# Side-chain swaps in a minibinder against a DUF4325 protein

The target is a DUF4325 domain-containing protein from Candidatus Acetothermia bacterium.

Target sequence: MNERTFRISQFGVRLGTRLEGRAAREELLAALASIPEPGRLIVSLDGVEVLSGSFADETIALSCARLATGEHGDRYLVVRSPTLEIAEDLSHKLERRHLAMLCHAGERLEVLGQLPSPMRETLDLVNKLRETTAKELSQLLGIRHNACLHRVGRLAELRLIRREETGSAGPYRAYRLSSIV

Starting binder sequence: NMTEGERQQEIRDQKKLLRRLMAILAADIRAGNRAAARKLKKIMRRVLAVLAQLGANDVRASTERFMAQ

The predicted pose of the binder on its target:
Amino acid sequence: MNERTFRISQFGVRLGTRLEGRAAREELLAALASIPEPGRLIVSLDGVEVLSGSFADETIALSCARLATGEHGDRYLVVRSPTLEIAEDLSHKLERRHLAMLCHAGERLEVLGQLPSPMRETLDLVNKLRETTAKELSQLLGIRHNACLHRVGRLAELRLIRREETGSAGPYRAYRLSSIV
Amino acid sequence: NMTEGERQQEIRDQKKLLRRLMAILAADIRAGNRAAARKLKKIMRRVLAVLAQLGANDVRASTERFMAQ
Repeated sequence: MNERTFRISQFGVRLGTRLEGRAAREELLAALASIPEPGRLIVSLDGVEVLSGSFADETIALSCARLATGEHGDRYLVVRSPTLEIAEDLSHKLERRHLAMLCHAGERLEVLGQLPSPMRETLDLVNKLRETTAKELSQLLGIRHNACLHRVGRLAELRLIRREETGSAGPYRAYRLSSIV
Repeated sequence: NMTEGERQQEIRDQKKLLRRLMAILAADIRAGNRAAARKLKKIMRRVLAVLAQLGANDVRASTERFMAQ
């Protein structure tokens, strides 16, 4: 996957206003669009001391919302943060918008925002496997195939996994599912 | 209603999947991630159950020994 890093600290170490957030969002989305598909932009919070909810919402959460519309094609956002505490207000803003993002918080992979437990379980398994199919996932999770298709469809809409159509499997379209991290 | 050819292919696919899970379990154990390891063992037992339903029991004992470490 083609990758680029976008450093939030280029806008300052203490980031507080929506106006600053709007300007930063335009640069973030331009950086995302510049990445050849399949592409991943690492939104880095390295060097940031304070990330206010207002700035985080305007810059990162709204960019995540735009990505979820499908506007940017086969492209993904991932957060990198020194600690989970710096990303806490972003996580709250994502939750209120019914969005989620994967975040490298130090050595741990975390989910910012909120996912229902069954969807989190499914996402975690895709990330462990790196690449899988809905058939394998449904078996491993112990759920019906159509229930699994619903979960992976929702995860793909949220841009938390990459889903590629590979053909047909009986009455269902066949999908390759892969980790974005 | 599965043909014998389809059954043998499914056994091969399940064994391939089980080998992938064993590699992941080894990595979780090395990392000291006991909660992830326990969860993965439950998943691996589901694969063994599918293999048993397909009539393939030849890897069960070795897999259970691997999981017990």

All structures and binding outcomes here are computed predictions, not measurements.

## 1. E10D and L17S

In the binder's first helix, Glu10 forms a salt bridge with target Lys135, and Leu17 rests against target Leu140. Here E10D with L17S sharply lowers predicted binding. No reliable pose emerges. Aspartate shortens the acid's reach and serine removes a hydrophobic surface, so either could be responsible. The parent sequence stays.

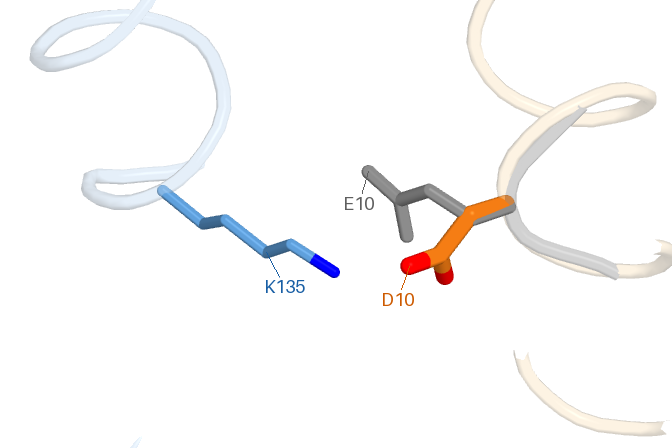
E10D near target Lys135, with the variant overlaid on the parent's pose (old side chain gray, new one orange, target residues blue). Each close-up shows one of several predicted models, with close polar atoms joined by dashes; the text counts only contacts that most of the models share.

## 2. V47L

Val47, in the binder's second helix, only grazes target Gln139 and Leu140. For V47L, the predicted outcome is a loss of affinity. The binder cannot be placed with confidence, perhaps because the longer leucine fits poorly among its present neighbors. The swap is dropped.

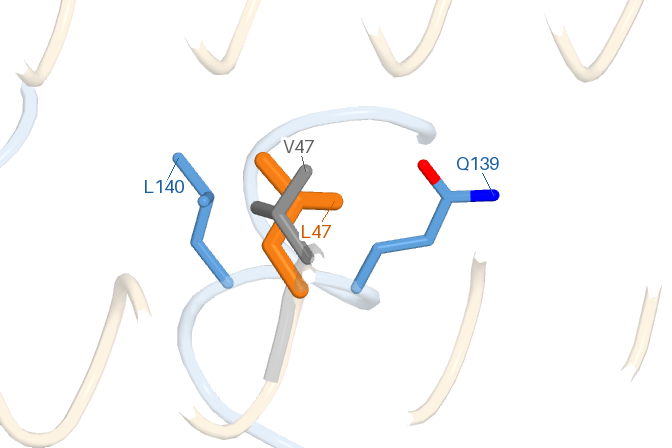
V47L beside target Gln139 and Leu140.

## 3. R19A

Binder Arg19, in the first helix, has no lasting contact with the target. With R19A, the binder ends up binding better in the prediction. Ala19 makes no steady contact either, so the interface does not explain the gain, though alanine may favor the helix. This variant becomes the parent sequence.

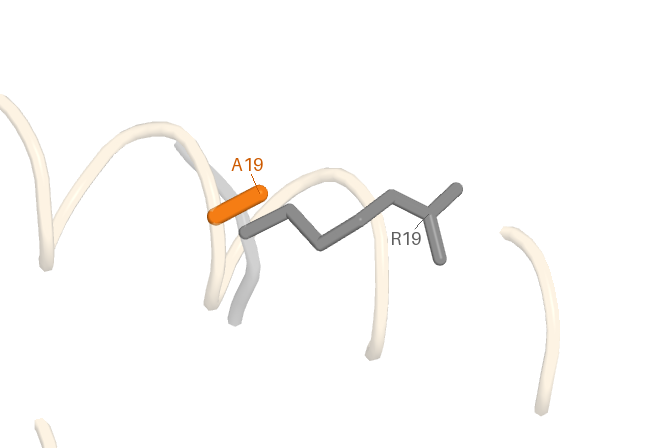
R19A, with no target residue close enough to be drawn.

## 4. I24F and V50L

Binder Ile24 lies against target Lys128 and Leu129, while binder Val50 meets target Gln139. Here I24F with V50L greatly weakens predicted binding. The pose is uncertain. Both swaps add bulk and could crowd the interface, but this variant cannot separate their effects. Neither is kept.

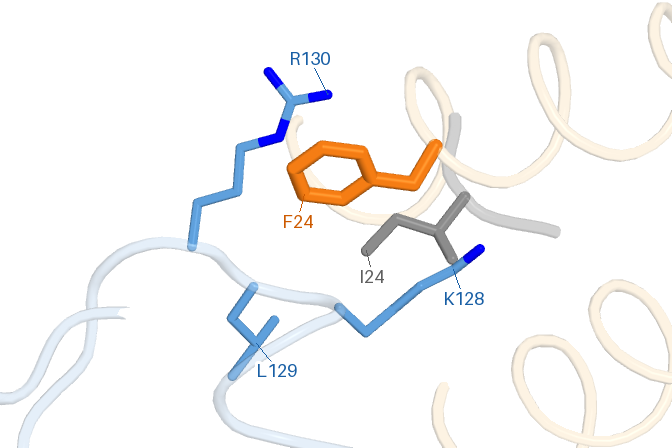
I24F near target Lys128, Leu129 and Arg130.

## 5. R20E and V47I

Binder Arg20 hydrogen-bonds to the backbone of target Leu129 and Glu131 and forms a salt bridge with Glu136. Binder Val47 lightly brushes target Gln139 and Leu140. For R20E with V47I, the predicted outcome is a large loss of affinity. No dependable pose is found. Glutamate cannot donate arginine's hydrogen bonds and would likely repel Glu136, although Ile47 may also contribute. The parent sequence stands.

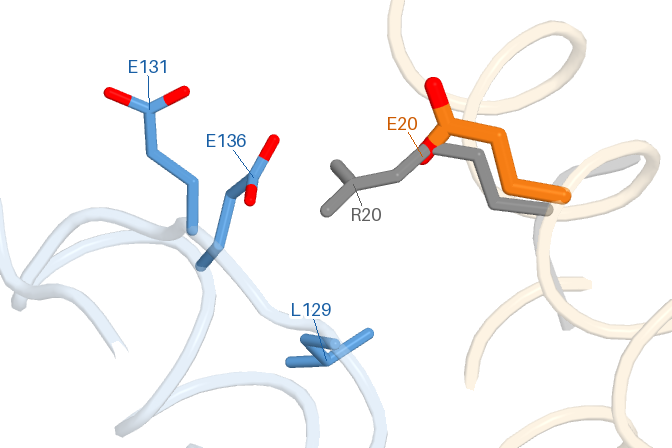
R20E near target Leu129, Glu131 and Glu136, with the variant overlaid on the parent's pose.

## 6. I24F

Binder Ile24, which contacts target Lys128 and Leu129, now changes alone. With I24F, the binder is expected to bind worse. Its placement is again uncertain, suggesting that a rigid aromatic ring suits this surface less well than isoleucine. The loss is smaller than in variant 4, so V50L may have added to that one. Ile24 stays.

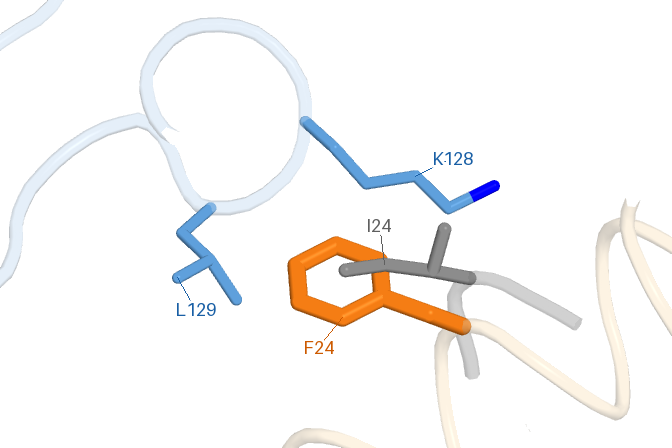
I24F beside target Lys128 and Leu129.

## 7. V47L

The swap at binder Val47, on the fringe of target Gln139 and Leu140, returns in a parent sequence carrying Ala19. Here V47L lowers predicted binding. Once more there is no reliable pose, so Ala19 does not appear to help accommodate the leucine. The swap is not retained.

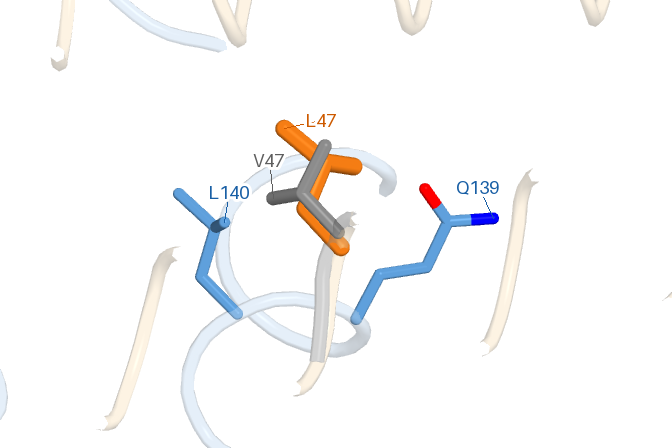
V47L next to target Gln139 and Leu140.

## 8. I43M and V47L

Binder Ile43 sits against target Leu125 and Leu140, one helical turn from Val47 and its marginal contacts with target Gln139 and Leu140. For I43M with V47L, the predicted outcome is a large gain of affinity. Met43 keeps both leucine contacts, while binder Leu47 and Leu21 now pack against target Leu140.

Flexible methionine, which lacks isoleucine's branch near the backbone, may make room for Leu47 and let a hydrophobic cluster close around Leu140. I43M is not tested alone, so that cooperation is an inference. Both swaps enter the parent sequence.

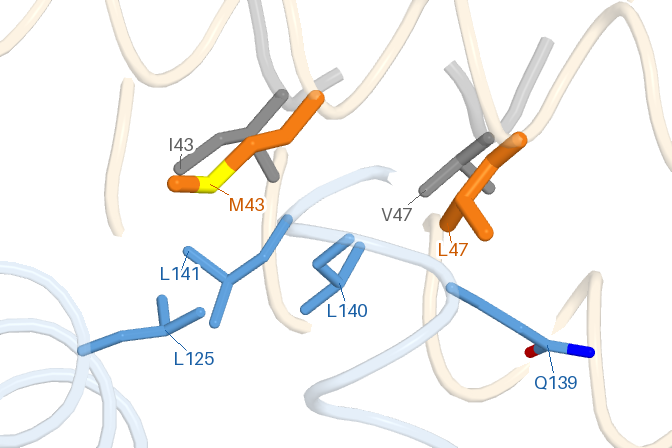
I43M and V47L with target Leu125, Gln139, Leu140 and Leu141.

## 9. M43V and R46M

Binder Met43 spans target Leu125 and Leu140. Binder Arg46 hydrogen-bonds to the backbone of target Leu140 and Leu141 and touches Gly142. With M43V and R46M, the modelled binding ends up much worse. Val43 reaches only Leu140, and Met46 lies against target Gln139 without the hydrogen bonds. Both the shorter reach and the missing donor plausibly matter. The parent sequence is unchanged.

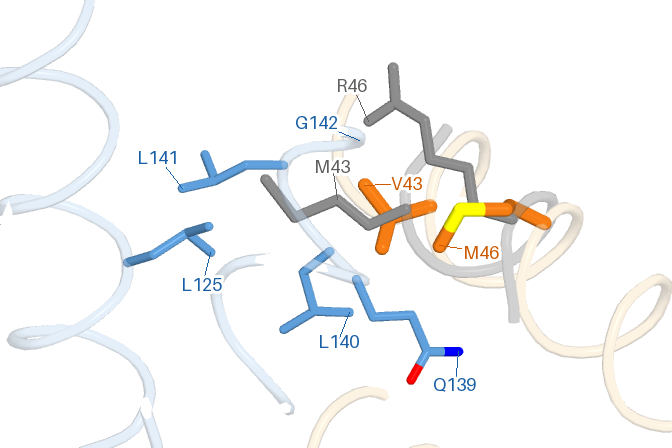
R46M and M43V with target Leu125, Gln139, Leu140, Leu141 and Gly142.

## 10. I29R and V50L

In the current parent sequence, neither Ile29 in the first helix nor Val50 in the second touches the target steadily. Here I29R with V50L raises predicted binding. Arg29 makes no stable contact, but Leu50 reaches target Gln139, whose hydrogen bond passes from binder Gln14 to Glu10. Leucine's extra length may help now that positions 43 and 47 have changed, though an indirect effect of Arg29 remains possible. Both swaps carry forward.

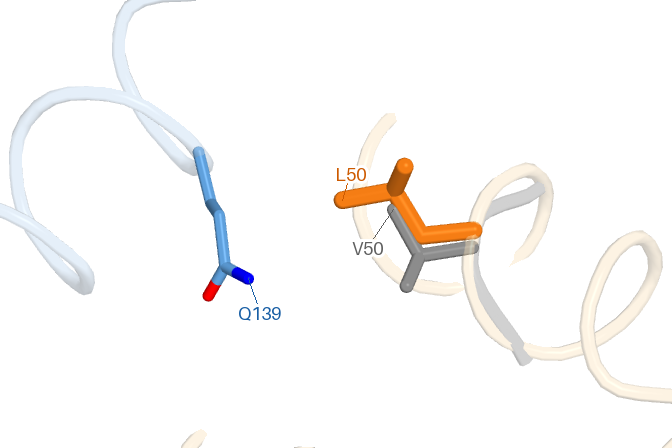
V50L beside target Gln139.

## 11. L17N and M43V

Binder Leu17 contacts target Glu136 and Leu140, and binder Met43 contacts target Leu125 and Leu140. For L17N with M43V, the predicted outcome is a steep loss of affinity. No trustworthy pose results. A polar asparagine and a short valine probably thin the hydrophobic cover of Leu140 from both helices, though their shares are unknown. Both are discarded.

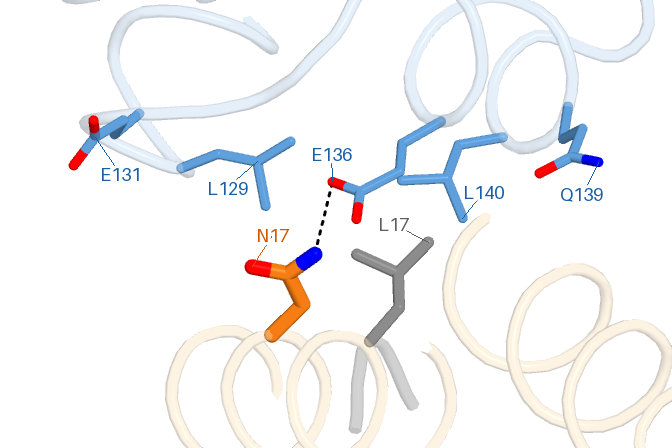
L17N near target Leu129, Glu131, Glu136, Gln139 and Leu140.

## 12. R20Y

Binder Arg20 engages the backbone of target Leu129 and Glu131 and the charge of Glu136. With R20Y, the binder is predicted to bind far worse. Tyr20 packs against Leu129 and keeps that backbone hydrogen bond, but loses Glu131 and the salt bridge. Binder Leu21 also leaves target Leu140, while binder Gln14 regains its bond to target Gln139. As variant 5 hints, the site seems to need a positive group with several hydrogen-bond donors. Arg20 stays.

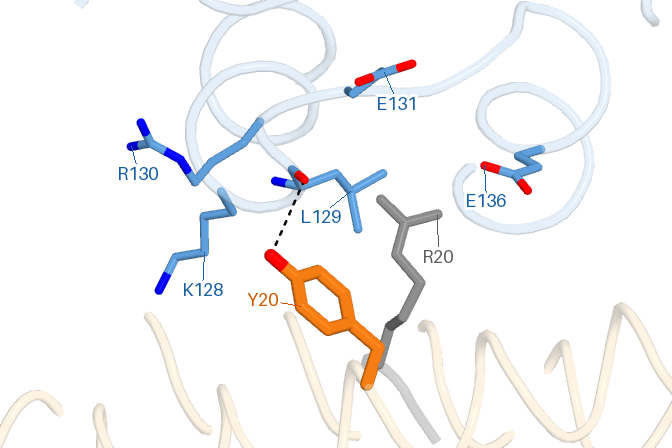
R20Y with target Lys128, Leu129, Arg130, Glu131 and Glu136.

## 13. R46K

Binder Arg46 now hydrogen-bonds to the backbone of target Leu140 and rests against Leu141 and Gly142. Here R46K reduces predicted binding. Lys46 preserves the charge and hydrogen bond but loses the other two contacts, and binder Gln14 again bonds to target Gln139. Arginine's broad, flat guanidinium group probably covers this helix end better than lysine's amine. The parent sequence keeps Arg46.

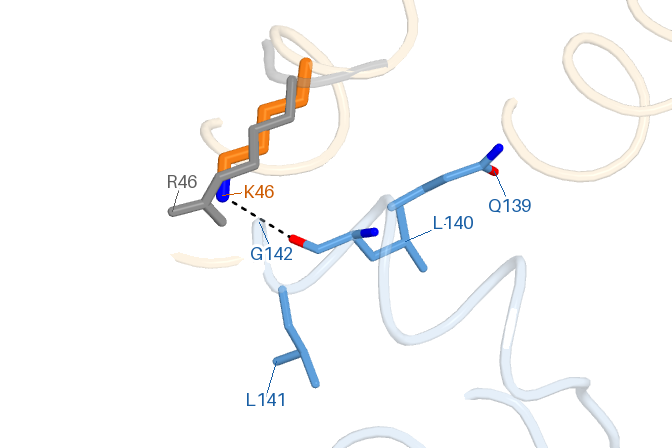
R46K with target Gln139, Leu140, Leu141 and Gly142.

## 14. I24G and L47V

Binder Ile24 packs against target Lys128 and Leu129, and binder Leu47 against target Leu140. For I24G with L47V, the predicted outcome is a loss of affinity. Gly24 scarcely reaches Lys128, and Val47 only skims Gln139 and Leu140. Binder Arg46 loses target Leu141 and Gly142, binder Gln14 replaces Glu10 at target Gln139, and binder Leu40 meets target Lys128. Both swaps remove hydrophobic surface, and glycine may also loosen the helix. Neither is adopted.

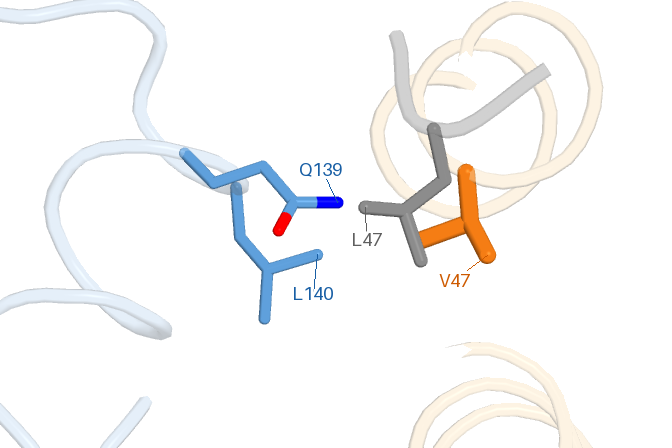
L47V beside target Gln139 and Leu140.

## 15. L17M and D28R

Binder Leu17 touches target Glu136 and Leu140, and binder Asp28 forms a salt bridge with target Lys128. With L17M and D28R, predicted binding ends up much worse. The binder adopts a different pose, with Met17 against target Arg14, Val50 and Ser52, and Arg28 paired with target Glu49. Repulsion between Arg28 and Lys128 could disfavor the original site, but L17M may contribute too. The parent sequence stands.

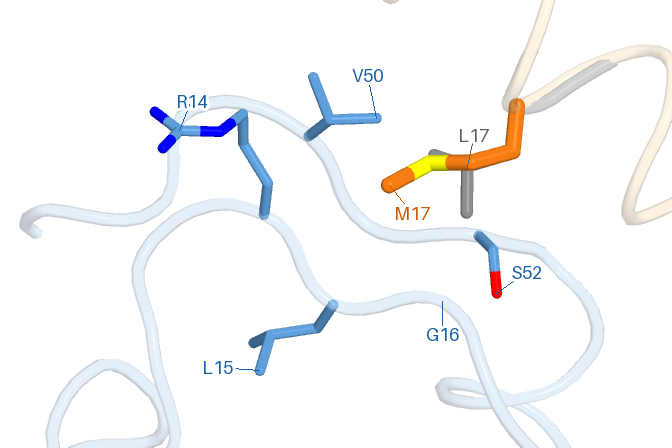
L17M near target Arg14, Leu15, Gly16, Val50 and Ser52, with the old binder overlaid on the new pose.

## What the predictions favor

The best design carries R19A, I29R, I43M, V47L and V50L. It has a confidently modelled interface and is predicted to bind far better than the start.

Final binder sequence: NMTEGERQQEIRDQKKLLARLMAILAADRRAGNRAAARKLKKMMRRLLALLAQLGANDVRASTERFMAQ

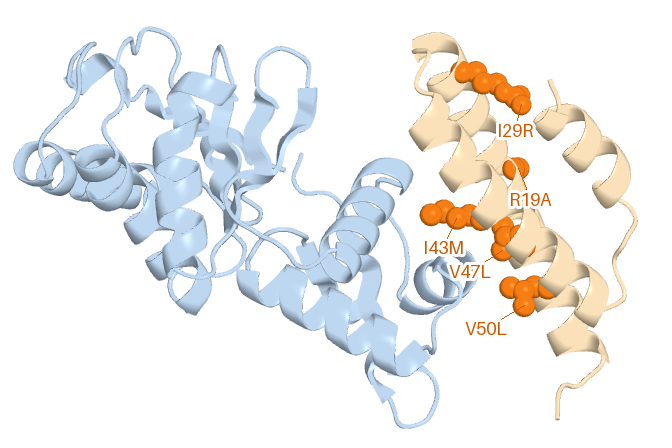
The final complex, with the target pale blue, the binder pale orange and side chains that differ from the start as orange spheres.

The predictions favor a hydrophobic cluster around target Leu140, built from binder Leu17, Leu21, Met43 and Leu47, with Met43 also reaching target Leu125. Leucines at binder positions 47 and 50, the latter against target Gln139, appear in improved variants only when Met43 is present. Binder position 24 suits a medium aliphatic side chain against target Lys128 and Leu129.

Around this cluster, the models favor arginine at binder position 20, for target Glu136 and the nearby backbone, and at 46, for target Leu140 through Gly142. Binder Glu10 and Asp28 complement target Lys135 and Lys128, although both are tested only in paired swaps.

The predictions argue against replacing either arginine, even with lysine at 46, and against phenylalanine at 24. Paired swaps also caution against polar residues at 17, valine at 43, glycine at 24 and a positive charge at 28.